The binder, a nanobody, covers a mostly helical surface on the PucR C-terminal helix-turn-helix domain-containing protein from Nocardioides. Acidic side chains line much of this patch, alongside arginines and aromatic rings.

Target: MRHVAVSDPRGSIAYSDLGVERILALDDNVGEVERLIDDWLGELLSYDDGHGTDLVPTLATYLDLGGRYDDTARELSVHRNTLRYRFGRIAEISDHDLADVDTRLNLHLALRAWRFRRAPRR

Starting binder: QVQLVESGGGLVQPGGSLRLSCAASGFTFSKYLMYWVRQAPGKGPEWLSHMSPRGKVKKYTDSVKGRFTISRDNAKNTLYLQMNSLKPDDTAVYYCVADGPGSDDPKYWGQGTQVTVSS

Here is the predicted structure of the unmutated complex.
Amino acid sequence: MRHVAVSDPRGSIAYSDLGVERILALDDNVGEVERLIDDWLGELLSYDDGHGTDLVPTLATYLDLGGRYDDTARELSVHRNTLRYRFGRIAEISDHDLADVDTRLNLHLALRAWRFRRAPRR
Amino acid sequence: QVQLVESGGGLVQPGGSLRLSCAASGFTFSKYLMYWVRQAPGKGPEWLSHMSPRGKVKKYTDSVKGRFTISRDNAKNTLYLQMNSLKPDDTAVYYCVADGPGSDDPKYWGQGTQVTVSS
Repeated sequence: MRHVAVSDPRGSIAYSDLGVERILALDDNVGEVERLIDDWLGELLSYDDGHGTDLVPTLATYLDLGGRYDDTARELSVHRNTLRYRFGRIAEISDHDLADVDTRLNLHLALRAWRFRRAPRR
Repeated sequence: QVQLVESGGGLVQPGGSLRLSCAASGFTFSKYLMYWVRQAPGKGPEWLSHMSPRGKVKKYTDSVKGRFTISRDNAKNTLYLQMNSLKPDDTAVYYCVADGPGSDDPKYWGQGTQVTVSS
């Protein structure tokens, strides 16, 4: 219960604007949140860990910016060719169709959960 | 040092089956994207199948889809290719390939194992 600061509307964890992270912080959901992250991101996370690559952060930025390649390349300060390579690798490693709305929603949720779960540990 | 060692090749009649194995060492196998590639005499390499690090995603080229099955055992650091309904056109050297660490790095290749499909 040490991290129930989520109840603060302005919150020390400051996710009132995102809403979903407040739900993800509930202790009752820990196992399901871990399963969500594993089901949607596990292959990519394993690859990034084994290769020292940034496929997961790249995918997160892409989805946060509304799925726009030029904005993503600019935000990450990478050339479009690098971005194209990373998405090619994401396609080889995962079975995700980024043109599918439901897939994008679930991936985005998983990426937010993954980022939130990594941040609170002291 | 990275090593990929293929085994299980041989001579088989059309319609027969073989199971190829690839023993991996020198890297964390469970975190690597793995491939099967074949090369027939006088032809370029044909990328047949790949499998994601944890084995949840499998992809196949059209020429082998439905006949070949890729699998891996991360506890044994071994990649497999089950080949059913073999045809003379499947005659080739079969290679196990691992993805390299970066976009410009070469992939790691095994030495290959010969598969011959003949009457």

Numbering is sequential along each chain, not by an antibody scheme. The binder's CDR1 reaches target Asp49 to His51, CDR2 spans Asp38 to Tyr47 and Glu92 to Asp95, and CDR3 approaches Tyr85 and Arg89. All structures and outcomes are computed, and none is confirmed by experiment. Each mutant is made from the incumbent, the best design so far.

## Mutant 1

Q: Should K31I make the binder bind worse than the starting design?

A: No, it is predicted to bind better, and becomes the incumbent. In CDR1, Lys31 forms a salt bridge with target Asp49. Isoleucine gives that up but lies against Gly50 and His51, hydrogen-bonding to His51 through its backbone. Binder Leu33 also gains contact with target Arg89 and Ile93, so a closer fit may outweigh the lost charge.

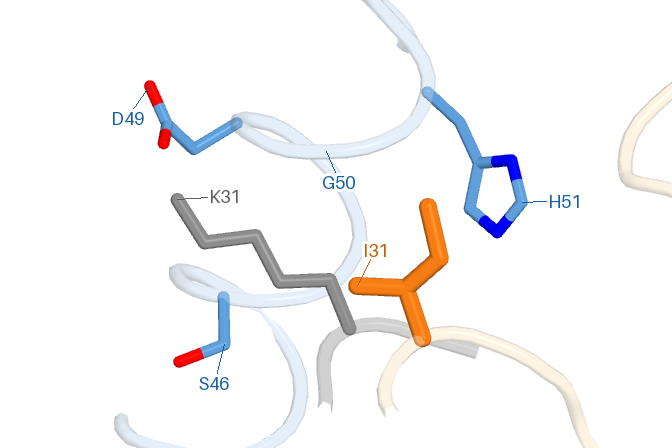
K31I near target Asp49, Gly50 and His51, with the old side chain gray, the new one orange and target residues blue. Here and below, any dashes link polar atoms that lie close in one sampled model; the discussion ignores those that don't recur across predictions.

## Mutant 2

Q: What is the binding outcome of P53S, R54L and D99E?

A: A large predicted reduction. The incumbent has salt bridges from Arg54 in CDR2 to target Asp38 and from Asp99 in CDR3 to target Arg89, while Pro53 only grazes the surface. The mutant finds no reliable placement, and no single mutation can be blamed.

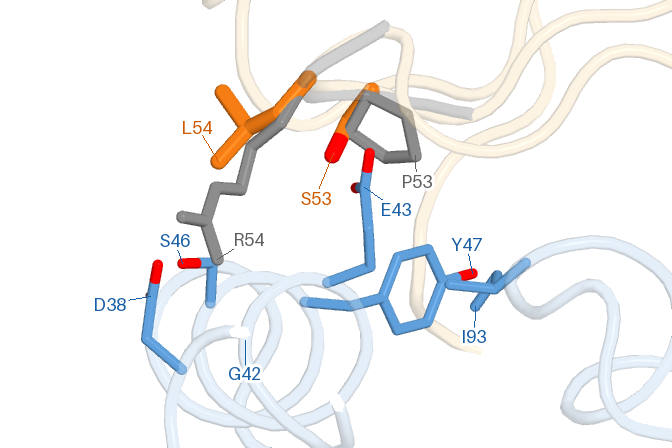
R54L and P53S overlaid on the incumbent's pose, near target Asp38, Glu43 and Tyr47.

## Mutant 3

Q: If the incumbent acquires I31K, L33M and R54L, which way does binding move?

A: Upward, by prediction, and all three carry forward. Lys31 restores the bridge to target Asp49. Flexible Met33 in CDR1 keeps contact with target Glu92 and Ile93, trading Arg89 for Tyr47. Leu54 loses the Asp38 bridge but still covers target Gly42, Glu43 and Ser46. The credit cannot be divided, though R54L is evidently tolerable here.

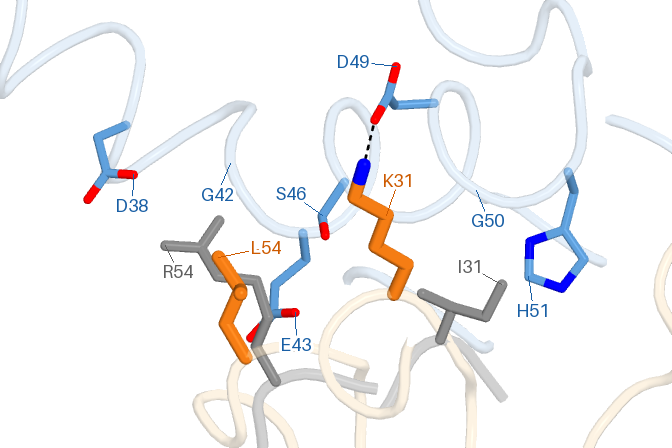
R54L and I31K beside target Asp38, Glu43, Ser46 and Asp49.

## Mutant 4

Q: Were the binder to carry K31S, D99Y and G100T, how would it fare?

A: Likely far worse than the incumbent, with no dependable pose. The mutations remove salt bridges to target Asp49 and Arg89, and add a branched side chain where Gly100's backbone bonds to target His51. Since K31I sheds the first bridge harmlessly, the CDR3 changes are the likelier culprits.

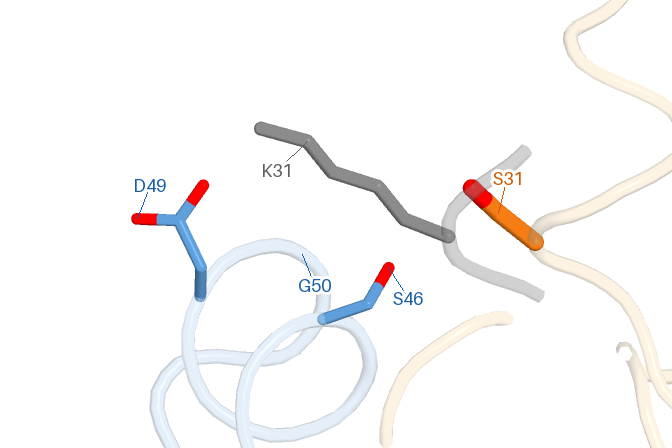
K31S near target Ser46, Asp49 and Gly50.

## Mutant 5

Q: Do Y32H, H50K and P53H leave affinity intact?

A: No, predicted affinity drops sharply. In the incumbent, Tyr32 rests on target His51, His50 bonds to the backbone of target Glu92, and Pro53 meets target Tyr47. Replacing these rings may disturb both CDR1 and CDR2, but the mutant's pose is too uncertain to tell.

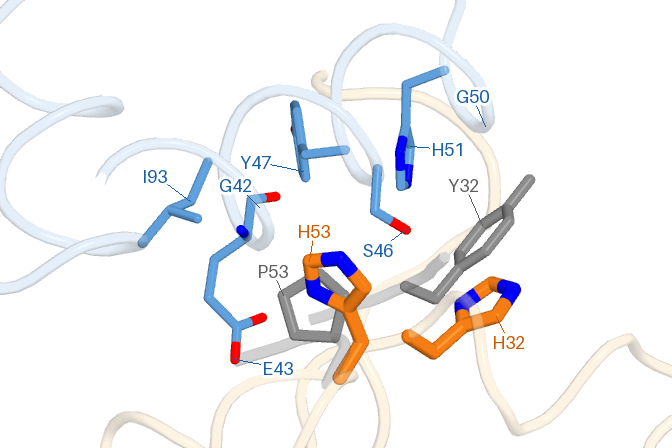
P53H and Y32H near target Tyr47 and His51.

## Mutant 6

Q: Should the V57T mutant bind worse than the incumbent?

A: Yes, it is predicted to be far worse. Val57 in CDR2 sits against target Ser94 and Asp95. Threonine, similar in shape, adds hydrogen bonds to the backbone of Ile93 and Ser94. These contacts do not explain the loss; perhaps the bonds fail to repay stripping water from the hydroxyl.

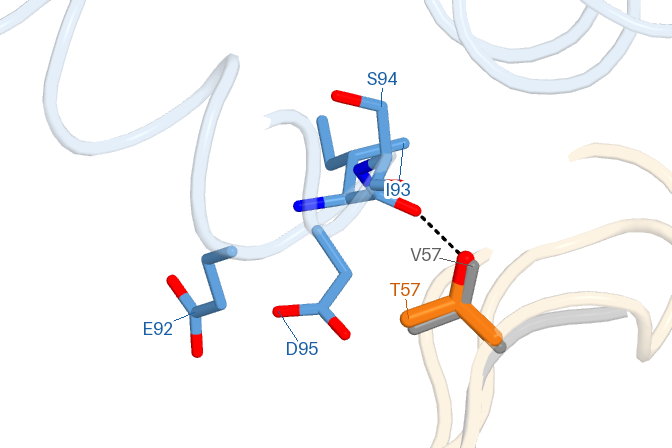
V57T beside target Ile93, Ser94 and Asp95.

## Mutant 7

Q: What do Y35A, D99E and G100L do to binding?

A: They bring a large predicted reduction. Tyr35 hydrogen-bonds to target Arg89 and Glu92, and Asp99 engages Tyr47 and Arg89. Neither replacement holds a steady contact. The binder shifts pose, with Leu100 against target Arg84, plausibly because its grip around Arg89 is gone.

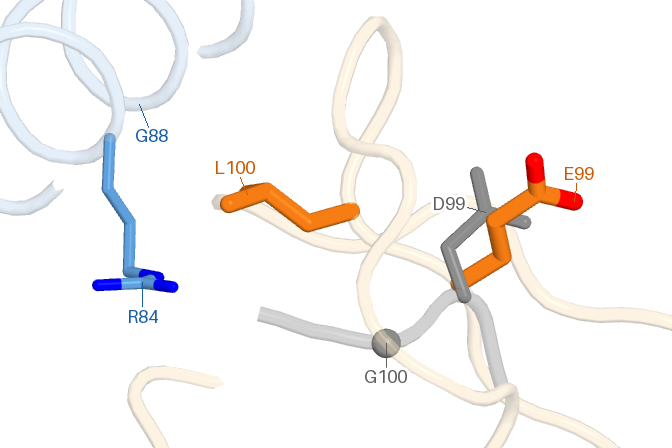
D99E and G100L near target Arg84 and Gly88, with the old binder overlaid on the new pose.

## Mutant 8

Q: If the incumbent acquires L54G, where does binding go?

A: Steeply downward, most likely, and no convincing pose remains. Leu54, like arginine before it, lays a long side chain across target Gly42, Glu43 and Ser46. Glycine probably leaves this helix face bare and loosens CDR2.

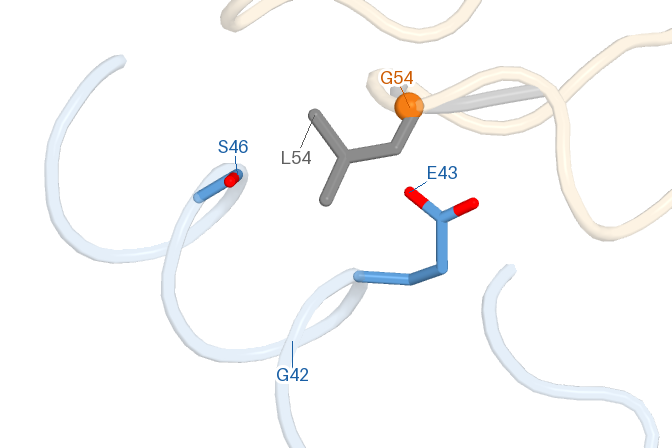
L54G over target Gly42, Glu43 and Ser46.

## Mutant 9

Q: How would a binder carrying G55L, K56L and D104Y fare?

A: Likely far worse, with no settled position on the target. The backbones of Gly55 and Lys56 bond to target Glu43, and Lys56 also bonds to Asp38's backbone. Asp104 merely brushes target Tyr85. Two leucines may suit the acidic helix poorly, though neither is tested alone.

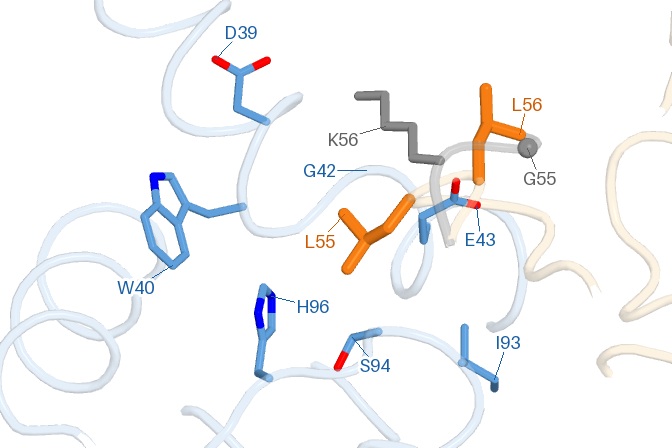
K56L and G55L overlaid on the incumbent's pose, near target Asp39, Glu43 and Ile93.

## Mutant 10

Q: Does affinity survive Y35I, D99E and S103R?

A: No, predicted affinity falls heavily and the pose becomes unreliable. Isoleucine cannot make Tyr35's hydrogen bonds, and glutamate lengthens the acid that meets target Arg89. Ser103, against target Tyr85, becomes a positive residue near Arg86. Any of these could contribute.

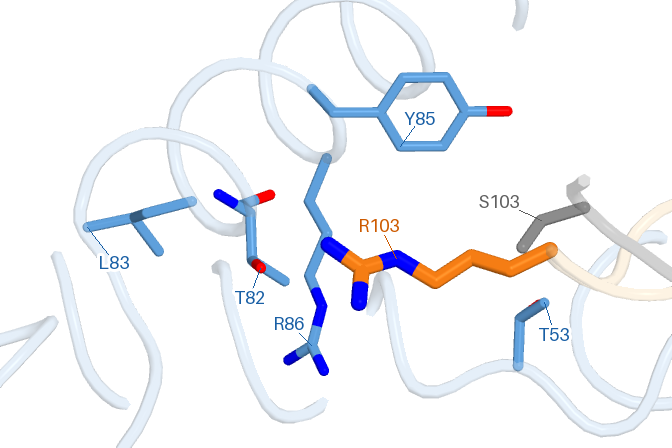
S103R overlaid on the incumbent's pose, near target Tyr85 and Arg86.

## Mutant 11

Q: Should Y32S, K56R and G100A weaken binding?

A: No, it is predicted to stay about the same, so the incumbent stands. Arg56 keeps lysine's contacts and adds a salt bridge to target Asp38. Ser32 and Ala100 only skim target His51, and binder Ser103 leaves Tyr85. Gains and losses may cancel.

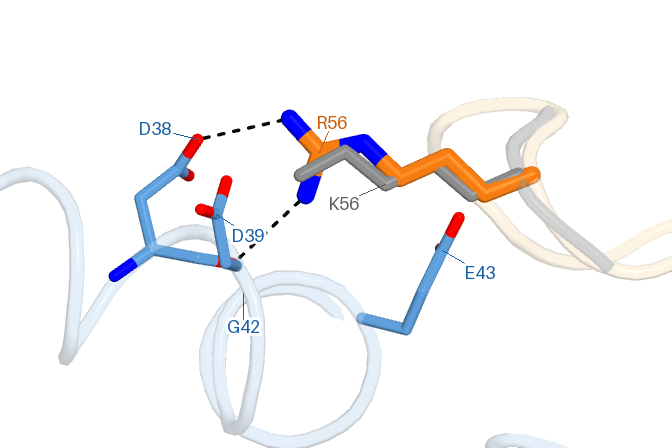
K56R beside target Asp38, Asp39 and Glu43.

## Mutant 12

Q: What is the binding outcome of G55E?

A: A large predicted reduction. The backbone bond to target Glu43 survives, but binder Ser30 loses target Ser46 and binder Pro53 loses Tyr47. Glutamate may be repelled by the acidic helix, or a side chain may strain this CDR2 turn.

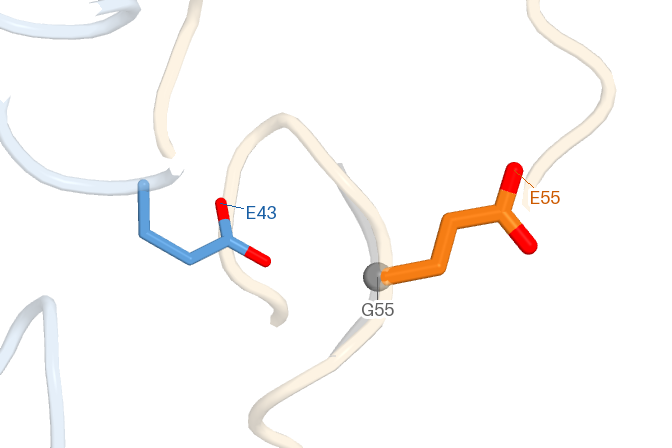
G55E next to target Glu43.

## Mutant 13

Q: With Y35W, S52N and G55K, which way does binding move?

A: Far downward, most likely, leaving no trustworthy pose. Tryptophan lacks Tyr35's hydroxyl, while Ser52 and Gly55, both bonded to target Glu43, grow larger. Even a positive charge at 55 fails in this combination, which is consistent with crowding but does not prove it.

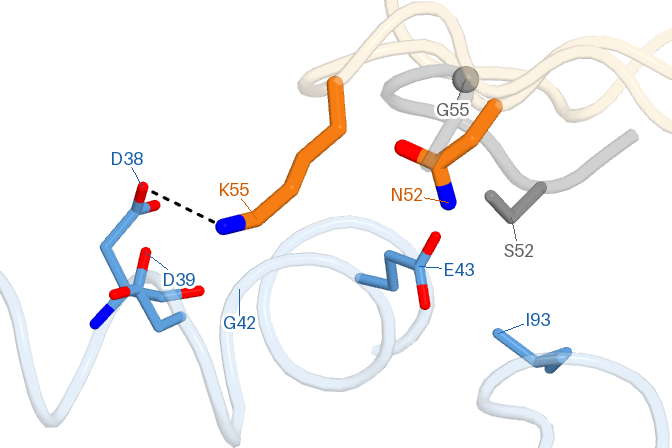
S52N and G55K near target Asp39 and Glu43.

## Mutant 14

Q: Were the binder to carry Y32S, K56R and S103D, how would it fare?

A: Likely better, and it becomes the incumbent. Ser32 again skims target His51, and Arg56 again bridges to Asp38. Asp103 exchanges serine's contacts with target Tyr85 for a salt bridge to Arg86, while binder Gly102 gains a backbone bond with His51. Compared with mutant 11, the advantage may come from Asp103, from keeping Gly100, or from both.

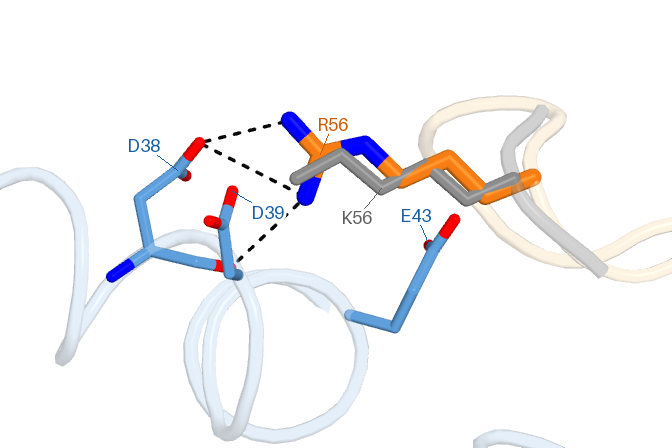
K56R facing target Asp38, Asp39 and Glu43.

## Mutant 15

Q: Do S32R, R56T and D99N leave affinity intact?

A: No, predicted affinity drops steeply, and the binder's placement is uncertain. Thr56 and Asn99 lack the charges that bridge to target Asp38 and Arg89, while Arg32 adds bulk near His51. Losing both bridges is a plausible cause.

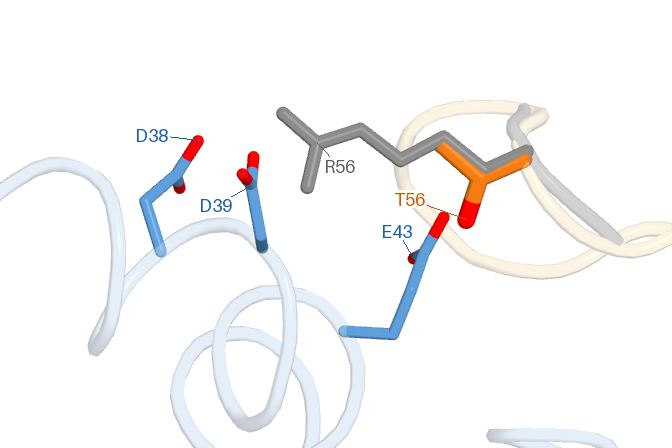
R56T overlaid on the incumbent's pose, near target Asp38, Asp39 and Glu43.

## What the target wants

The best design is mutant 14, which differs from the start by Y32S, L33M, R54L, K56R and S103D. It is predicted to bind far better, with a confidently modelled interface.

Final binder: QVQLVESGGGLVQPGGSLRLSCAASGFTFSKSMMYWVRQAPGKGPEWLSHMSPLGRVKKYTDSVKGRFTISRDNAKNTLYLQMNSLKPDDTAVYYCVADGPGDDDPKYWGQGTQVTVSS

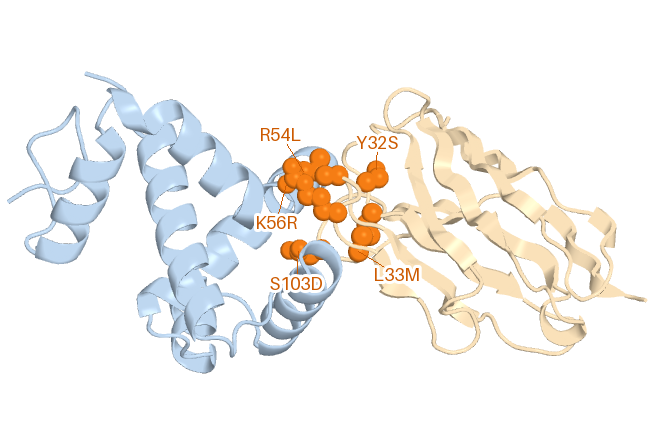
The final complex, with the target pale blue, the binder pale orange and side chains changed from the start as orange spheres.

The predictions favor a CDR2 fitted around target Glu43, with a substantial side chain at binder position 54, glycine at 55 and valine at 57. Single mutations support these three choices most directly. Binder Met33 and Pro53 supply nonpolar contact with target Tyr47.

The favored design also matches charges, pairing binder Arg56 with target Asp38, Lys59 with Asp95, and Asp103 with Arg86. Binder Tyr35 and Asp99 hold target Arg89 and look worth keeping, although they are only ever changed alongside other residues. Position 31 accepts lysine or isoleucine, and 32 can be small.

The predictions argue against stripping the side chain from 54, putting an acid at 55, adding a hydroxyl at 57, or disturbing the partners of target Arg89.